# Reading an antibody interface on a P-II nitrogen regulator

A glutamate on one of the target's helices meets four light-chain residues of the starting antibody Fv. Nearby lie a patch of alanines and isoleucine, a row of aspartates and several loops. The target is a P-II family nitrogen regulator from Levyella massiliensis.

Target sequence: MFKKLTIVVNLGMADDIMDIVRAAGARGGTILHGRGTGAAYTEKLFGIAIEPEKEWIVILVPTAMADRVIAALEEAHDFESPGNGILFVEDVSDVRGVVVE

Starting design: VH: DVQLQESGPSLVKPSQTLSLTCSVTGDSMSSGRDSWIRKFPGNRLEYMGFVQYDGSTHYNPSLKSRISITRDTSKNQYYLDLNSVTTEDTATYYCANRSPEYWGQGTLVTVSA VL: DIVLTQSPATLSVTPGNSVSLSCRASQSILFFVHWYQQKSHESPRLLIKYTSTRLSGIPSRFSGSGSGTDFTLSINSVETEDFGMYFCQQIKKNHYTFGGGTKLEIK

Computed backbone of the complex, before any changes:
């Protein structure tokens, strides 16, 4: 059983996120480049209309490891501040091509 | 390749504001954490705080009443203002970026009457 | 504040020998420790992130280990270019502090 973690952070933060993920025991992930337009985005215009470039990190972790990885990320990164990033978790119903060593 | 360079006064009188500029050049890393760190006589390092791309800041609690870190994204610069300095603020001031893995050369600031 | 205590304060070593530098935290910081080298008249140089992740370009003779409150920087077969100050830093979310440093000097 696996969980899919998606971490969206500002450009330049993804390598730090991956270092944390690996130090917590995960094998690796995929980094994607994008531009943030999240739901609260809908103008984030309390005088500021900023759509900074984002990096998306997608990782698959065994369900038993997910809480440890999430806790490590929360200890290292402030997801509560607006615009600072998001982390969300999805169940994976089936997977192919994963190597466990 | 990222380069950082501090600029500002080398001598400040007590009770004044210490103001420094960090200029970032090369392959710009305009995201991440833009930090100020200082090294006191006697080799003690103190992390002062950072500003992020969106202008949000985090400061060392011991400095929170006196410190301001700001950025100007159009100039690729960020700034330190430290109010009400005393001789205890004499140190080498570094700007630094990311982890931080990129550091300026440092600038010695002496606070003296 | 999380206090980092580095020991020993000074470590004398003959080039070719191996050493270990200690960093102890006043409370658990999981694995959130960075290690820096600072030679005279130079800026700090980041060696190790997150306890054990060596930066690109850092010689493999440098390694880091530990967890919780006890962390170690190891240098196998010290070279003359390795002499200088070494600092640990805890980087637990937004609350960063440095250790007092260990001076590595020629015996």
């Amino acid at each position: 059983m696996f969980k899919k973690l998606t971490i969206v952070v500002n450009l330049g933060m993804a390598d730090d996120i991956m270092d944390i993920v690996r130090a917590a025991g995960a094998r690796g992930g995929t980094i994607l480049h994008g531009r943030g337009t999240g739901a609260a985005y809908t103008e984030k215009l309390f005088g500021i209309a900023i759509e900074p470039e984002k990096e998306w990190i997608v990782i698959l972790v065994p369900t038993a490891m997910a809480d440890r990885v999430i806790a490590a990320l929360e200890e290292a990164h402030d997801f509560e501040s607006p615009g600072n990033g998001i982390l969300f978790v999805e169940d994976v119903s089936d997977v192919r091509g994963v190597v466990v060593e | 390749d990222v380069q950082l360079q501090e600029s500002g006064p080398s001598l400040v009188k007590p009770s004044q504001t210490l103001s420094l500029t960090c200029s970032v050049t090369g392959d710009s890393m305009s995201s991440g954490r833009d930090s100020w760190i200082r090294k006191f006589p006697g080799n003690r390092l103190e992390y002062m705080g950072f500003v992020q791309y969106d202008g949000s800041t985090h400061y060392n609690p011991s400095l929170k009443s006196r410190i301001s870190i700001t950025r100007d994204t159009s100039k690729n610069q960020y700034y330190l203002d430290l109010n009400s300095v005393t001789t205890e603020d004499t140190a080498t001031y570094y700007c630094a970026n990311r982890s931080p893995e990129y550091w300026g050369q440092g600038t010695l600031v002496t606070v003296s009457a | 504040d999380i206090v980092l205590t580095q020991s020993p304060a000074t470590l004398s070593v003959t080039p070719g020998n191996s050493v270990s530098l200690s960093c102890r935290a006043s409370q658990s910081i999981l694995f959130f420790v960075h290690w820096y080298q600072q030679k005279s008249h130079e800026s700090p140089r980041l060696l190790i992130k997150y306890t054990s992740t060596r930066l690109s370009g850092i010689p493999s003779r440098f390694s880091g280990s530990g967890s919780g409150t006890d962390f170690t920087l190891s240098i196998n077969s010290v070279e003359t270019e390795d002499f200088g100050m070494y600092f640990c830093q805890q980087i637990k979310k937004n609350h960063y502090t440095f250790g007092g440093g260990t001076k590595l000097e020629i015996k």

Every structure and binding outcome here is predicted by computer, and none comes from an experiment. Numbering is sequential along each chain. Antibody residues are labelled heavy or light, and unlabelled ones, such as that glutamate, Glu75, are the target's. Each candidate is made from the working design, the best so far, which changes only when a candidate beats it.

## Heavy serine 30 to arginine and heavy arginine 33 to tyrosine

What does moving a positive charge along CDR-H1 do?

Result: Predicted binding is essentially unchanged, so neither mutation is kept. Heavy Arg30 reaches Leu11, where serine had no steady partner. Heavy Tyr33 rests against Met13, which arginine only brushed.

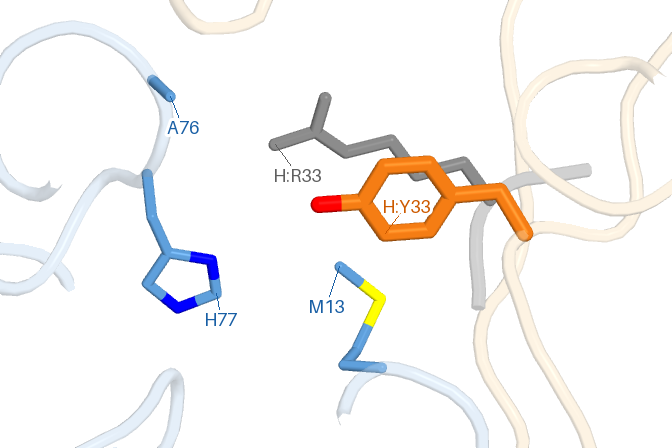
Heavy arginine 33 to tyrosine, with the old side chain gray, the new one orange, and target Met13, Ala76 and His77 blue. Each close-up shows one of several predicted models, with close polar atoms joined by dashes; the text counts only contacts that most of the models share.

## Heavy aspartate 34 to tryptophan and heavy glutamine 52 to arginine

How do larger side chains fare in CDR-H1 and CDR-H2?

Result: Predicted binding is greatly reduced. Heavy Gln52 hydrogen-bonded to Asn84, while heavy Asp34 had no stable contact. The candidate cannot be placed reliably, so its contacts offer no explanation.

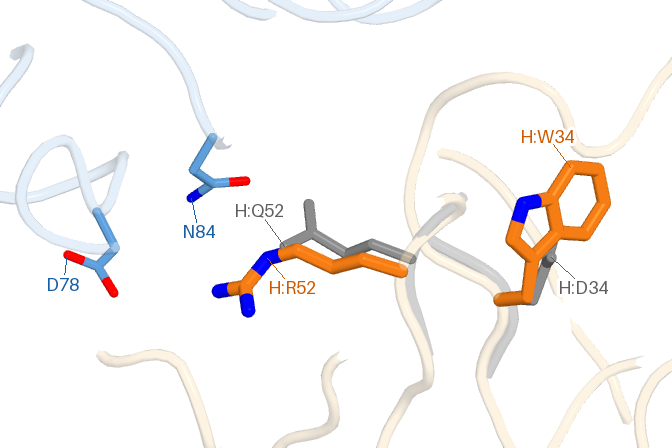
Heavy glutamine 52 to arginine and aspartate 34 to tryptophan, overlaid on the earlier pose near Asp78 and Asn84.

## Heavy glycine 32 to leucine, heavy arginine 33 to asparagine and light tyrosine 50 to arginine

What if CDR-H1 gives up an arginine and CDR-L2 receives one?

Result: The set is expected to hurt badly. Light Tyr50 lay against Asp19 and Ile20, and both heavy residues grazed Met13. Arginine might suit an aspartate but cover isoleucine poorly, though no dependable pose confirms this.

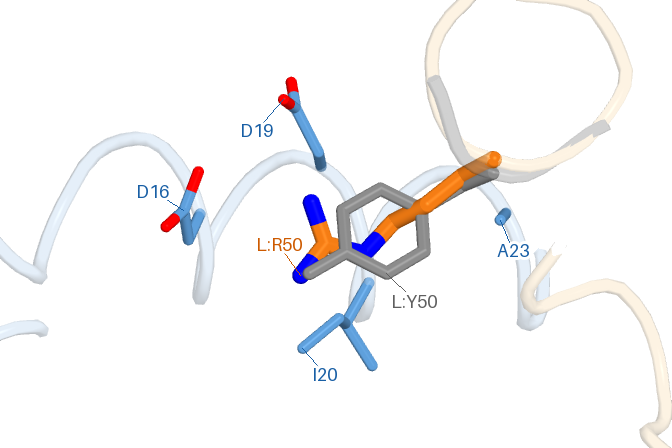
Light tyrosine 50 to arginine, overlaid on the earlier pose beside Asp19 and Ile20.

## Heavy serine 99 to glutamine, light leucine 30 to isoleucine and light tyrosine 50 to histidine

What follows from related side chains in CDR-H3, CDR-L1 and CDR-L2?

Result: Predicted binding falls sharply, and the placement is uncertain. Heavy Ser99 hydrogen-bonded to Asp16, light Leu30 touched Glu75, and light Tyr50 covered Asp19 and Ile20. Similar chemistry need not preserve reach or shape.

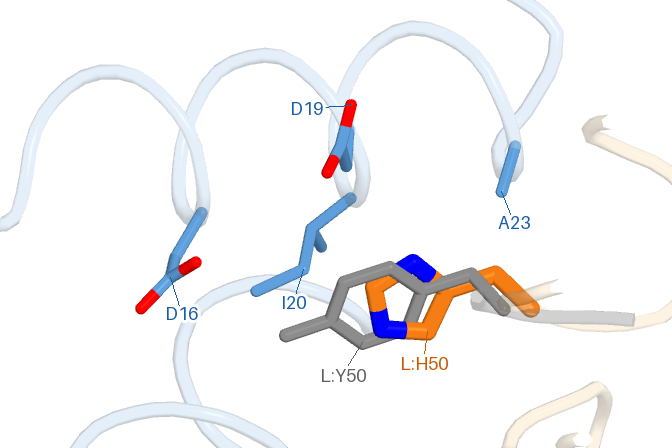
Light tyrosine 50 to histidine, with Asp16, Asp19, Ile20 and Ala23.

## Heavy glutamine 52 to arginine and light valine 33 to leucine

How does the CDR-H2 arginine behave with a CDR-L1 partner?

Result: Predicted binding is reduced, with no trustworthy pose. Light Val33 had no steady contact, so suspicion falls on replacing the glutamine that bonded to Asn84, although an effect within the antibody remains possible.

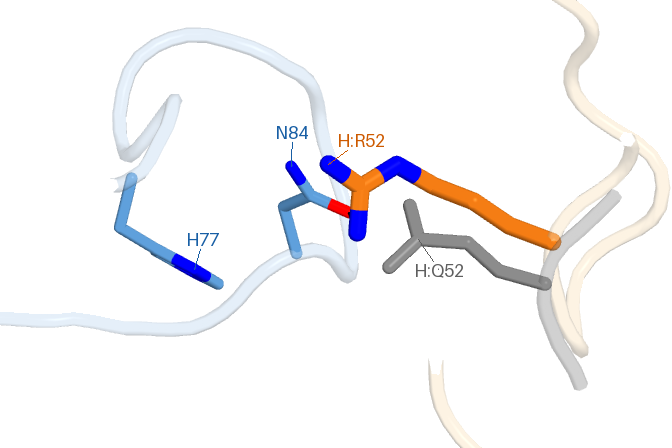
Heavy glutamine 52 to arginine, near His77 and Asn84.

## Heavy glycine 32 to leucine and light asparagine 94 to serine

What happens when a CDR-H1 residue grows and a CDR-L3 residue shrinks?

Result: The pair is expected to hurt considerably. Heavy Gly32 only skimmed Leu11 and Met13, as light Asn94 did Asp78. The new contacts are unknown, but glycine may occupy a spot too tight for a side chain.

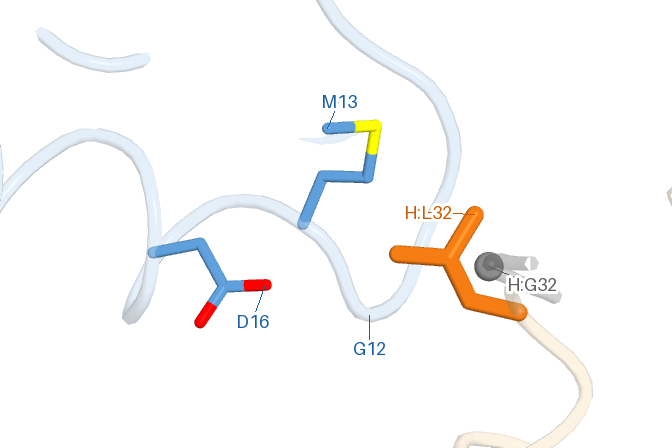
Heavy glycine 32 to leucine, with Gly12, Met13 and Asp16.

## Heavy serine 31 to histidine, light phenylalanine 32 to leucine and light tyrosine 50 to tryptophan

What comes of redistributing rings among CDR-H1, CDR-L1 and CDR-L2?

Result: Predicted binding is about the same, and the working design stands. Light Trp50 adds Ala23 to tyrosine's contacts, while light Leu32 keeps Glu75 and Ala76 but releases Ile20 and Ala72. Heavy His31 meets Gly12 in place of Leu11. Hydrogen bonds form from heavy Gly32 to Gly12 and heavy Asp54 to Asn10, while heavy Ser99 loses Asp16. Gains and losses may cancel.

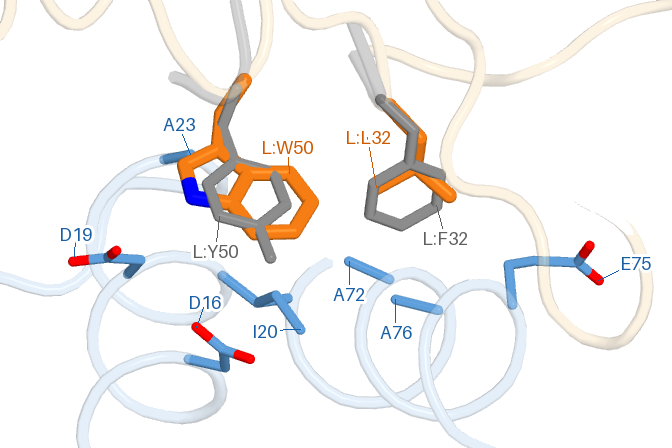
Light tyrosine 50 to tryptophan and phenylalanine 32 to leucine, with Ile20, Ala23, Glu75 and Ala76.

## Heavy glycine 32 to isoleucine and light leucine 30 to proline

How does stiffening CDR-H1 and CDR-L1 play out?

Result: Modelled binding is reduced. Glycine sat lightly by Leu11 and Met13, and leucine against Glu75. Both replacements restrict the backbone and might distort their loops, but the pose is unresolved.

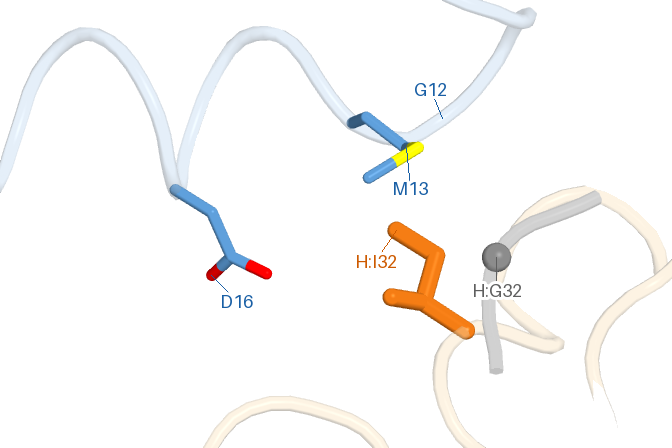
Heavy glycine 32 to isoleucine, near Gly12, Met13 and Asp16.

## Light threonine 53 to serine and light lysine 92 to leucine

What about trimming CDR-L2 and removing a CDR-L3 charge?

Result: This is expected to hurt. Light Lys92 formed a salt bridge with Glu75, which leucine cannot do, while light Thr53 hardly reached Asp19. Without a reliable pose, the missing charge is only a plausible cause.

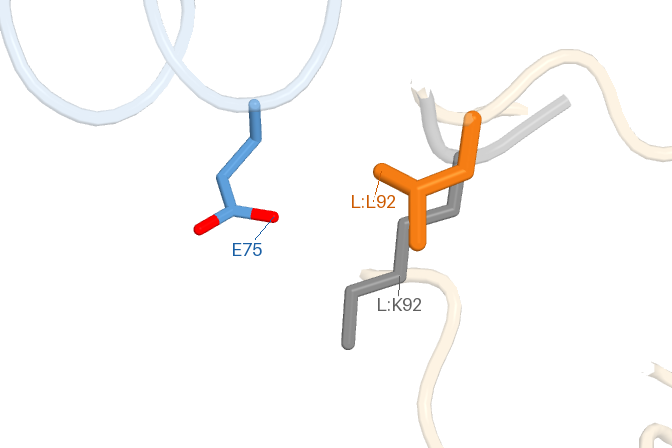
Light lysine 92 to leucine, beside Glu75.

## Heavy arginine 98 to isoleucine, light leucine 30 to arginine and light phenylalanine 31 to serine

What if CDR-H3 becomes oilier and CDR-L1 more polar?

Result: Predicted binding drops steeply, and no clear pose emerges. Heavy Arg98 paired with Asp15, light Leu30 met Glu75, and light Phe31 covered Ile20, Ala23, Ala24 and Ala72. Isoleucine lacks the charge, and serine probably leaves that nonpolar patch bare.

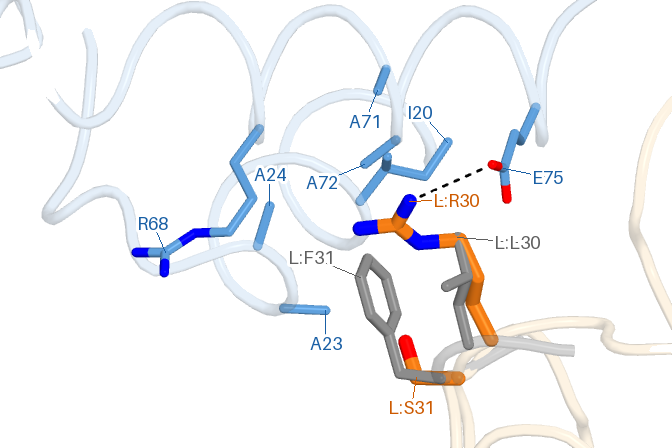
Light phenylalanine 31 to serine and leucine 30 to arginine, with Ile20, Ala23, Ala72 and Glu75.

## Heavy arginine 98 to histidine and light threonine 53 to arginine

What does shifting an arginine from CDR-H3 to CDR-L2 do?

Result: Predicted binding is reduced. Histidine, shorter and mostly neutral, is an unlikely substitute in the salt bridge to Asp15. Light Thr53 sat near Asp19, but the model is too uncertain to show whether arginine pairs there.

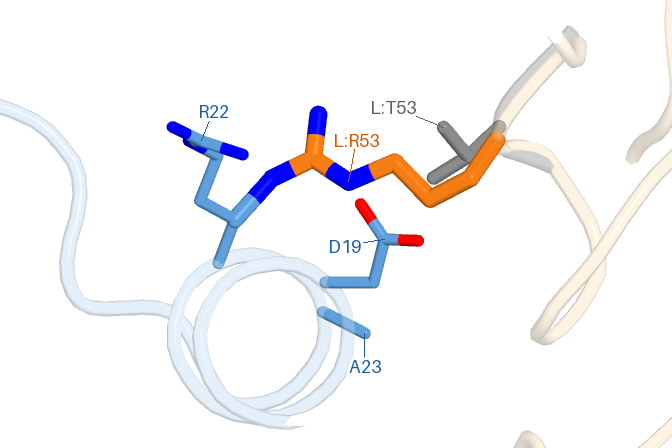
Light threonine 53 to arginine, with Asp19, Arg22 and Ala23.

## Heavy serine 31 to threonine, light tyrosine 50 to leucine and light threonine 53 to asparagine

How do uncharged swaps in CDR-H1 and CDR-L2 fare?

Result: They are expected to hurt, and the new contacts are unclear. Heavy Ser31 bonded to the Leu11 backbone, and light Thr53 grazed Asp19. Leucine may cover Asp19 and Ile20 less well than tyrosine's broad ring.

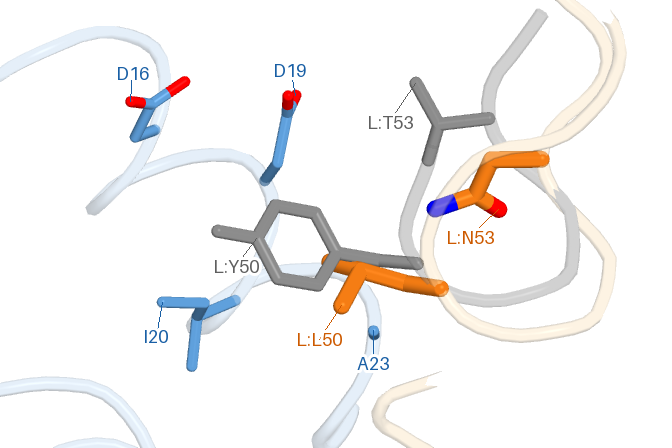
Light tyrosine 50 to leucine and threonine 53 to asparagine, near Asp19, Ile20 and Ala23.

## Heavy glycine 32 to aspartate, heavy serine 99 to glutamine and light phenylalanine 31 to leucine

What happens when CDR-H1 takes an acid as CDR-H3 and CDR-L1 also change?

Result: Computed binding is much reduced, with no settled pose. Heavy Asp32 could crowd the Gly12 loop or repel Asp16, the partner of heavy Ser99. Light Leu31 also offers the alanine patch less surface than phenylalanine.

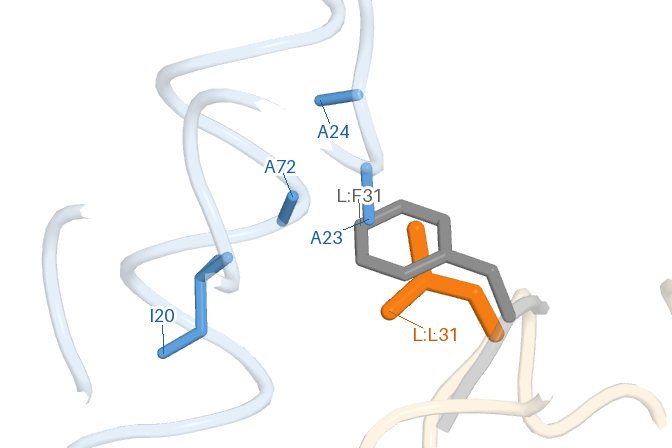
Light phenylalanine 31 to leucine, with Ile20, Ala23, Ala24 and Ala72.

## Heavy arginine 98 to lysine, heavy serine 99 to isoleucine and light phenylalanine 31 to glutamine

What if CDR-H3 and CDR-L1 change but keep their charge?

Result: Predicted binding is reduced. Lysine could still pair with Asp15, but isoleucine lacks the hydroxyl that met Asp16, and glutamine is polar for the alanine patch. The doubtful pose cannot separate these possibilities.

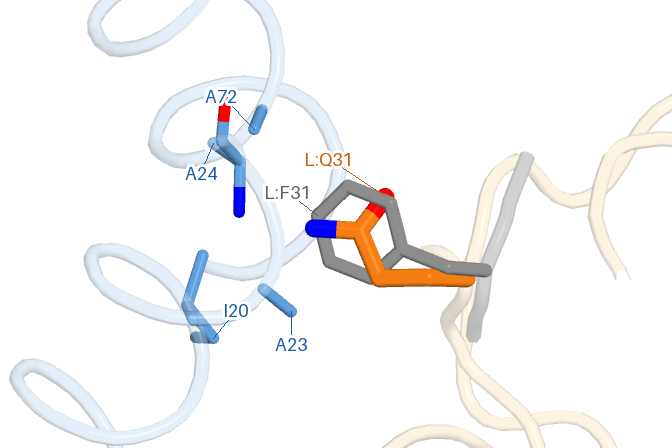
Light phenylalanine 31 to glutamine, overlaid on the earlier pose by Ile20, Ala23, Ala24 and Ala72.

## Heavy tyrosine 53 to arginine, heavy aspartate 54 to arginine and light leucine 30 to isoleucine

How does a more positive CDR-H2 fare, alongside a CDR-L1 swap?

Result: A large loss of binding is predicted. Heavy Tyr53 leaned on Pro52, heavy Asp54 brushed Gly83, and light Leu30 touched Glu75. Despite nearby Glu51 and Glu53, the arginines yield no credible pose, so opposite charge alone seems insufficient.

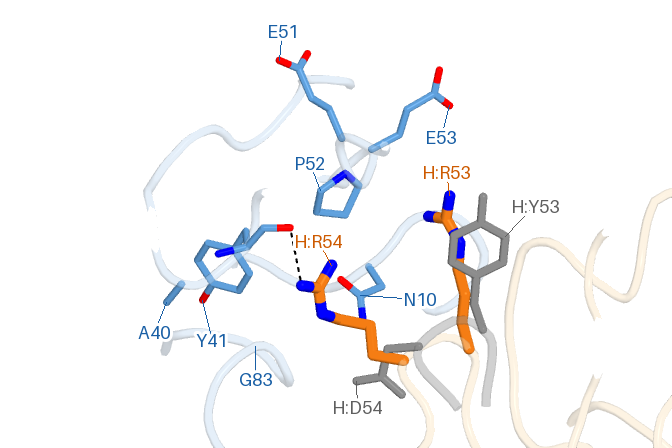
Heavy tyrosine 53 and aspartate 54, each to arginine, with Glu51, Pro52, Glu53 and Gly83.

## Heavy tyrosine 53 to leucine and light phenylalanine 32 to glycine

What follows from removing a ring from both CDR-H2 and CDR-L1?

Result: Predicted binding is greatly improved, and this becomes the working design. Light Phe32 lay against Ile20, Ala72, Glu75 and Ala76, whereas glycine hydrogen-bonds to Glu75 through its backbone. The antibody shifts, and heavy Leu53 meets Leu11 where tyrosine met Pro52. Heavy Ser31 reaches Gly12, heavy Gly32 pairs backbones with it, and heavy Arg98 gains a salt bridge to Asp19.

In exchange, heavy Ser99 loses Asp16, light Phe31 loses Ala24, and light Lys92 loses its salt bridge to Glu75. Removing the light-chain ring may let that loop settle against the helix, though neither mutation is tested alone.

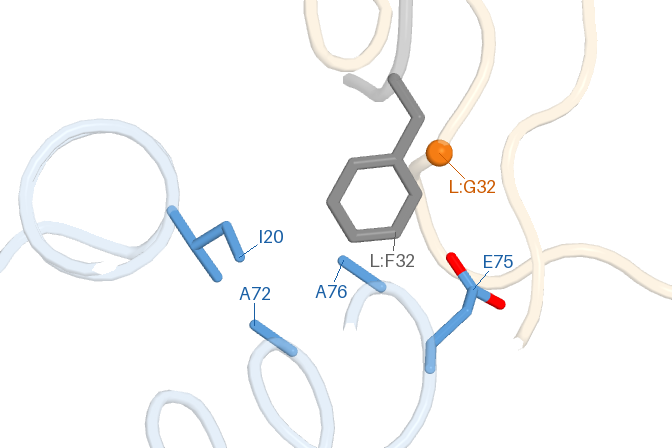
Light phenylalanine 32 to glycine, with Ile20, Ala72, Glu75 and Ala76.

## Heavy glutamine 52 to arginine and light glycine 32 to leucine

How does this working design respond to added bulk in the same loops?

Result: The pair is expected to hurt severely. Heavy Arg52 bonds to Asn84, whereas glutamine now rests on Met13. Light Leu32 trades the backbone bond for side-chain contact with Glu75 and Ala76. Light Phe31 regains Ala24, but heavy Ser31, Leu53 and Arg98 lose Gly12, Leu11 and Asp19 respectively, suggesting the shift is partly undone.

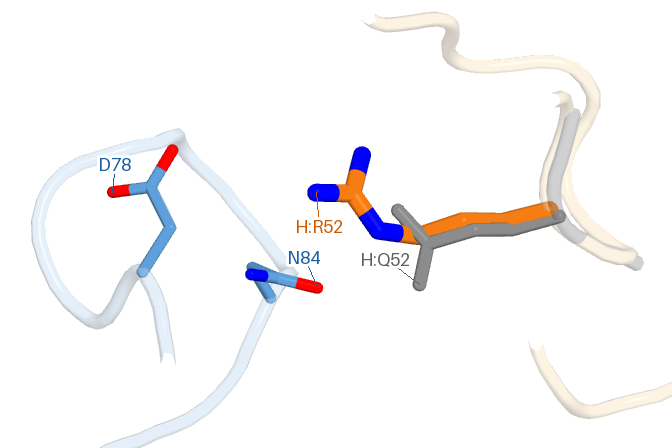
Heavy glutamine 52 to arginine, with the old binder overlaid on the new pose near Asp78 and Asn84.

## Heavy serine 30 to arginine, heavy leucine 53 to tyrosine and heavy aspartate 54 to serine

What if CDR-H2 regains its ring and sheds an acid while CDR-H1 adds a charge?

Result: Predicted binding is improved, and all three mutations are kept. Heavy Ser54 nestles against Asn10 and hydrogen-bonds to it, where aspartate scarcely reached. Heavy Tyr53 keeps Leu11, and heavy Arg30 only grazes Gly12. Heavy Gln52 also bonds to Asn10, heavy Arg33 pairs with Asp16, and light Leu30 reaches Ala72, while heavy Ser31 lets go of Gly12. The small hydroxyl plausibly fits Asn10 better, but the credit belongs to the set.

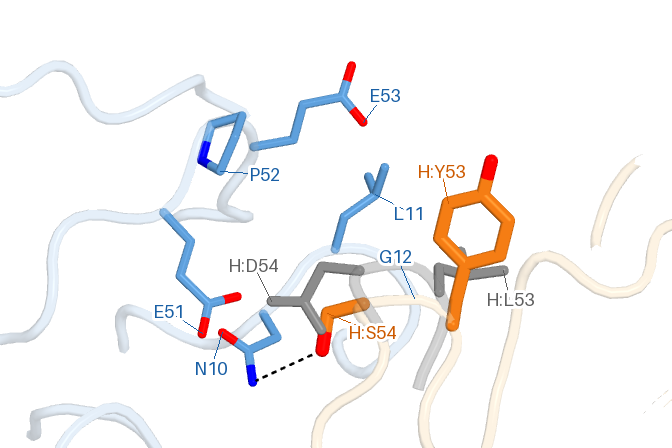
Heavy leucine 53 to tyrosine and aspartate 54 to serine, with Asn10, Leu11 and Gly12.

## What does this target want?

That last candidate is the best overall, with predicted binding far better than the start and an interface modelled with moderate confidence. It carries heavy serine 30 to arginine, heavy aspartate 54 to serine and light phenylalanine 32 to glycine.

Final design: VH: DVQLQESGPSLVKPSQTLSLTCSVTGDSMRSGRDSWIRKFPGNRLEYMGFVQYSGSTHYNPSLKSRISITRDTSKNQYYLDLNSVTTEDTATYYCANRSPEYWGQGTLVTVSA VL: DIVLTQSPATLSVTPGNSVSLSCRASQSILFGVHWYQQKSHESPRLLIKYTSTRLSGIPSRFSGSGSGTDFTLSINSVETEDFGMYFCQQIKKNHYTFGGGTKLEIK

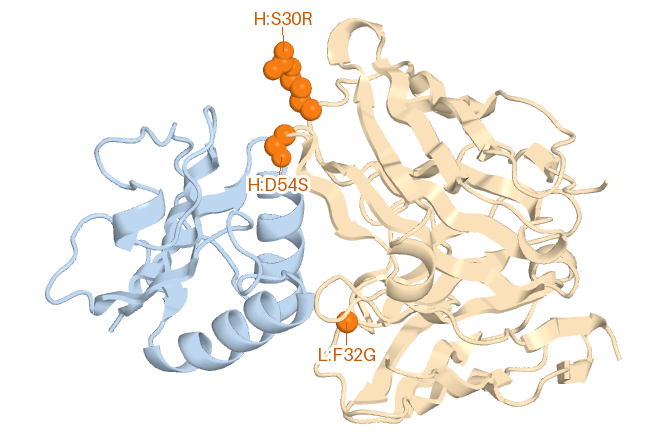
The final complex, with the target pale blue, the binder pale orange and side chains that differ from the start as orange spheres.

At Glu75, the predictions favor backbone hydrogen bonds, supplied by light Leu30, Phe31, Gly32 and Lys93, the last also pairing with Glu80. On the nonpolar patch they favor broad rings: light Phe31 over Ala23 and Ala72, and light Tyr50, or possibly tryptophan, over Ile20. Asp16 and Asp19 take positive partners from heavy Arg33, heavy Arg98 and light Lys49. Along Asn10 to Met13, the preferred set is heavy Gly32 for backbone pairing, heavy Tyr53 or leucine against Leu11, and neutral, polar heavy Gln52 and Ser54.

The predictions argue against a side chain at heavy 32, arginine at heavy 52, replacing the large rings at light 31 and 50 with smaller or charged groups, and restoring bulk at light 32. Each of these cautions is an inference from mutations made in combination.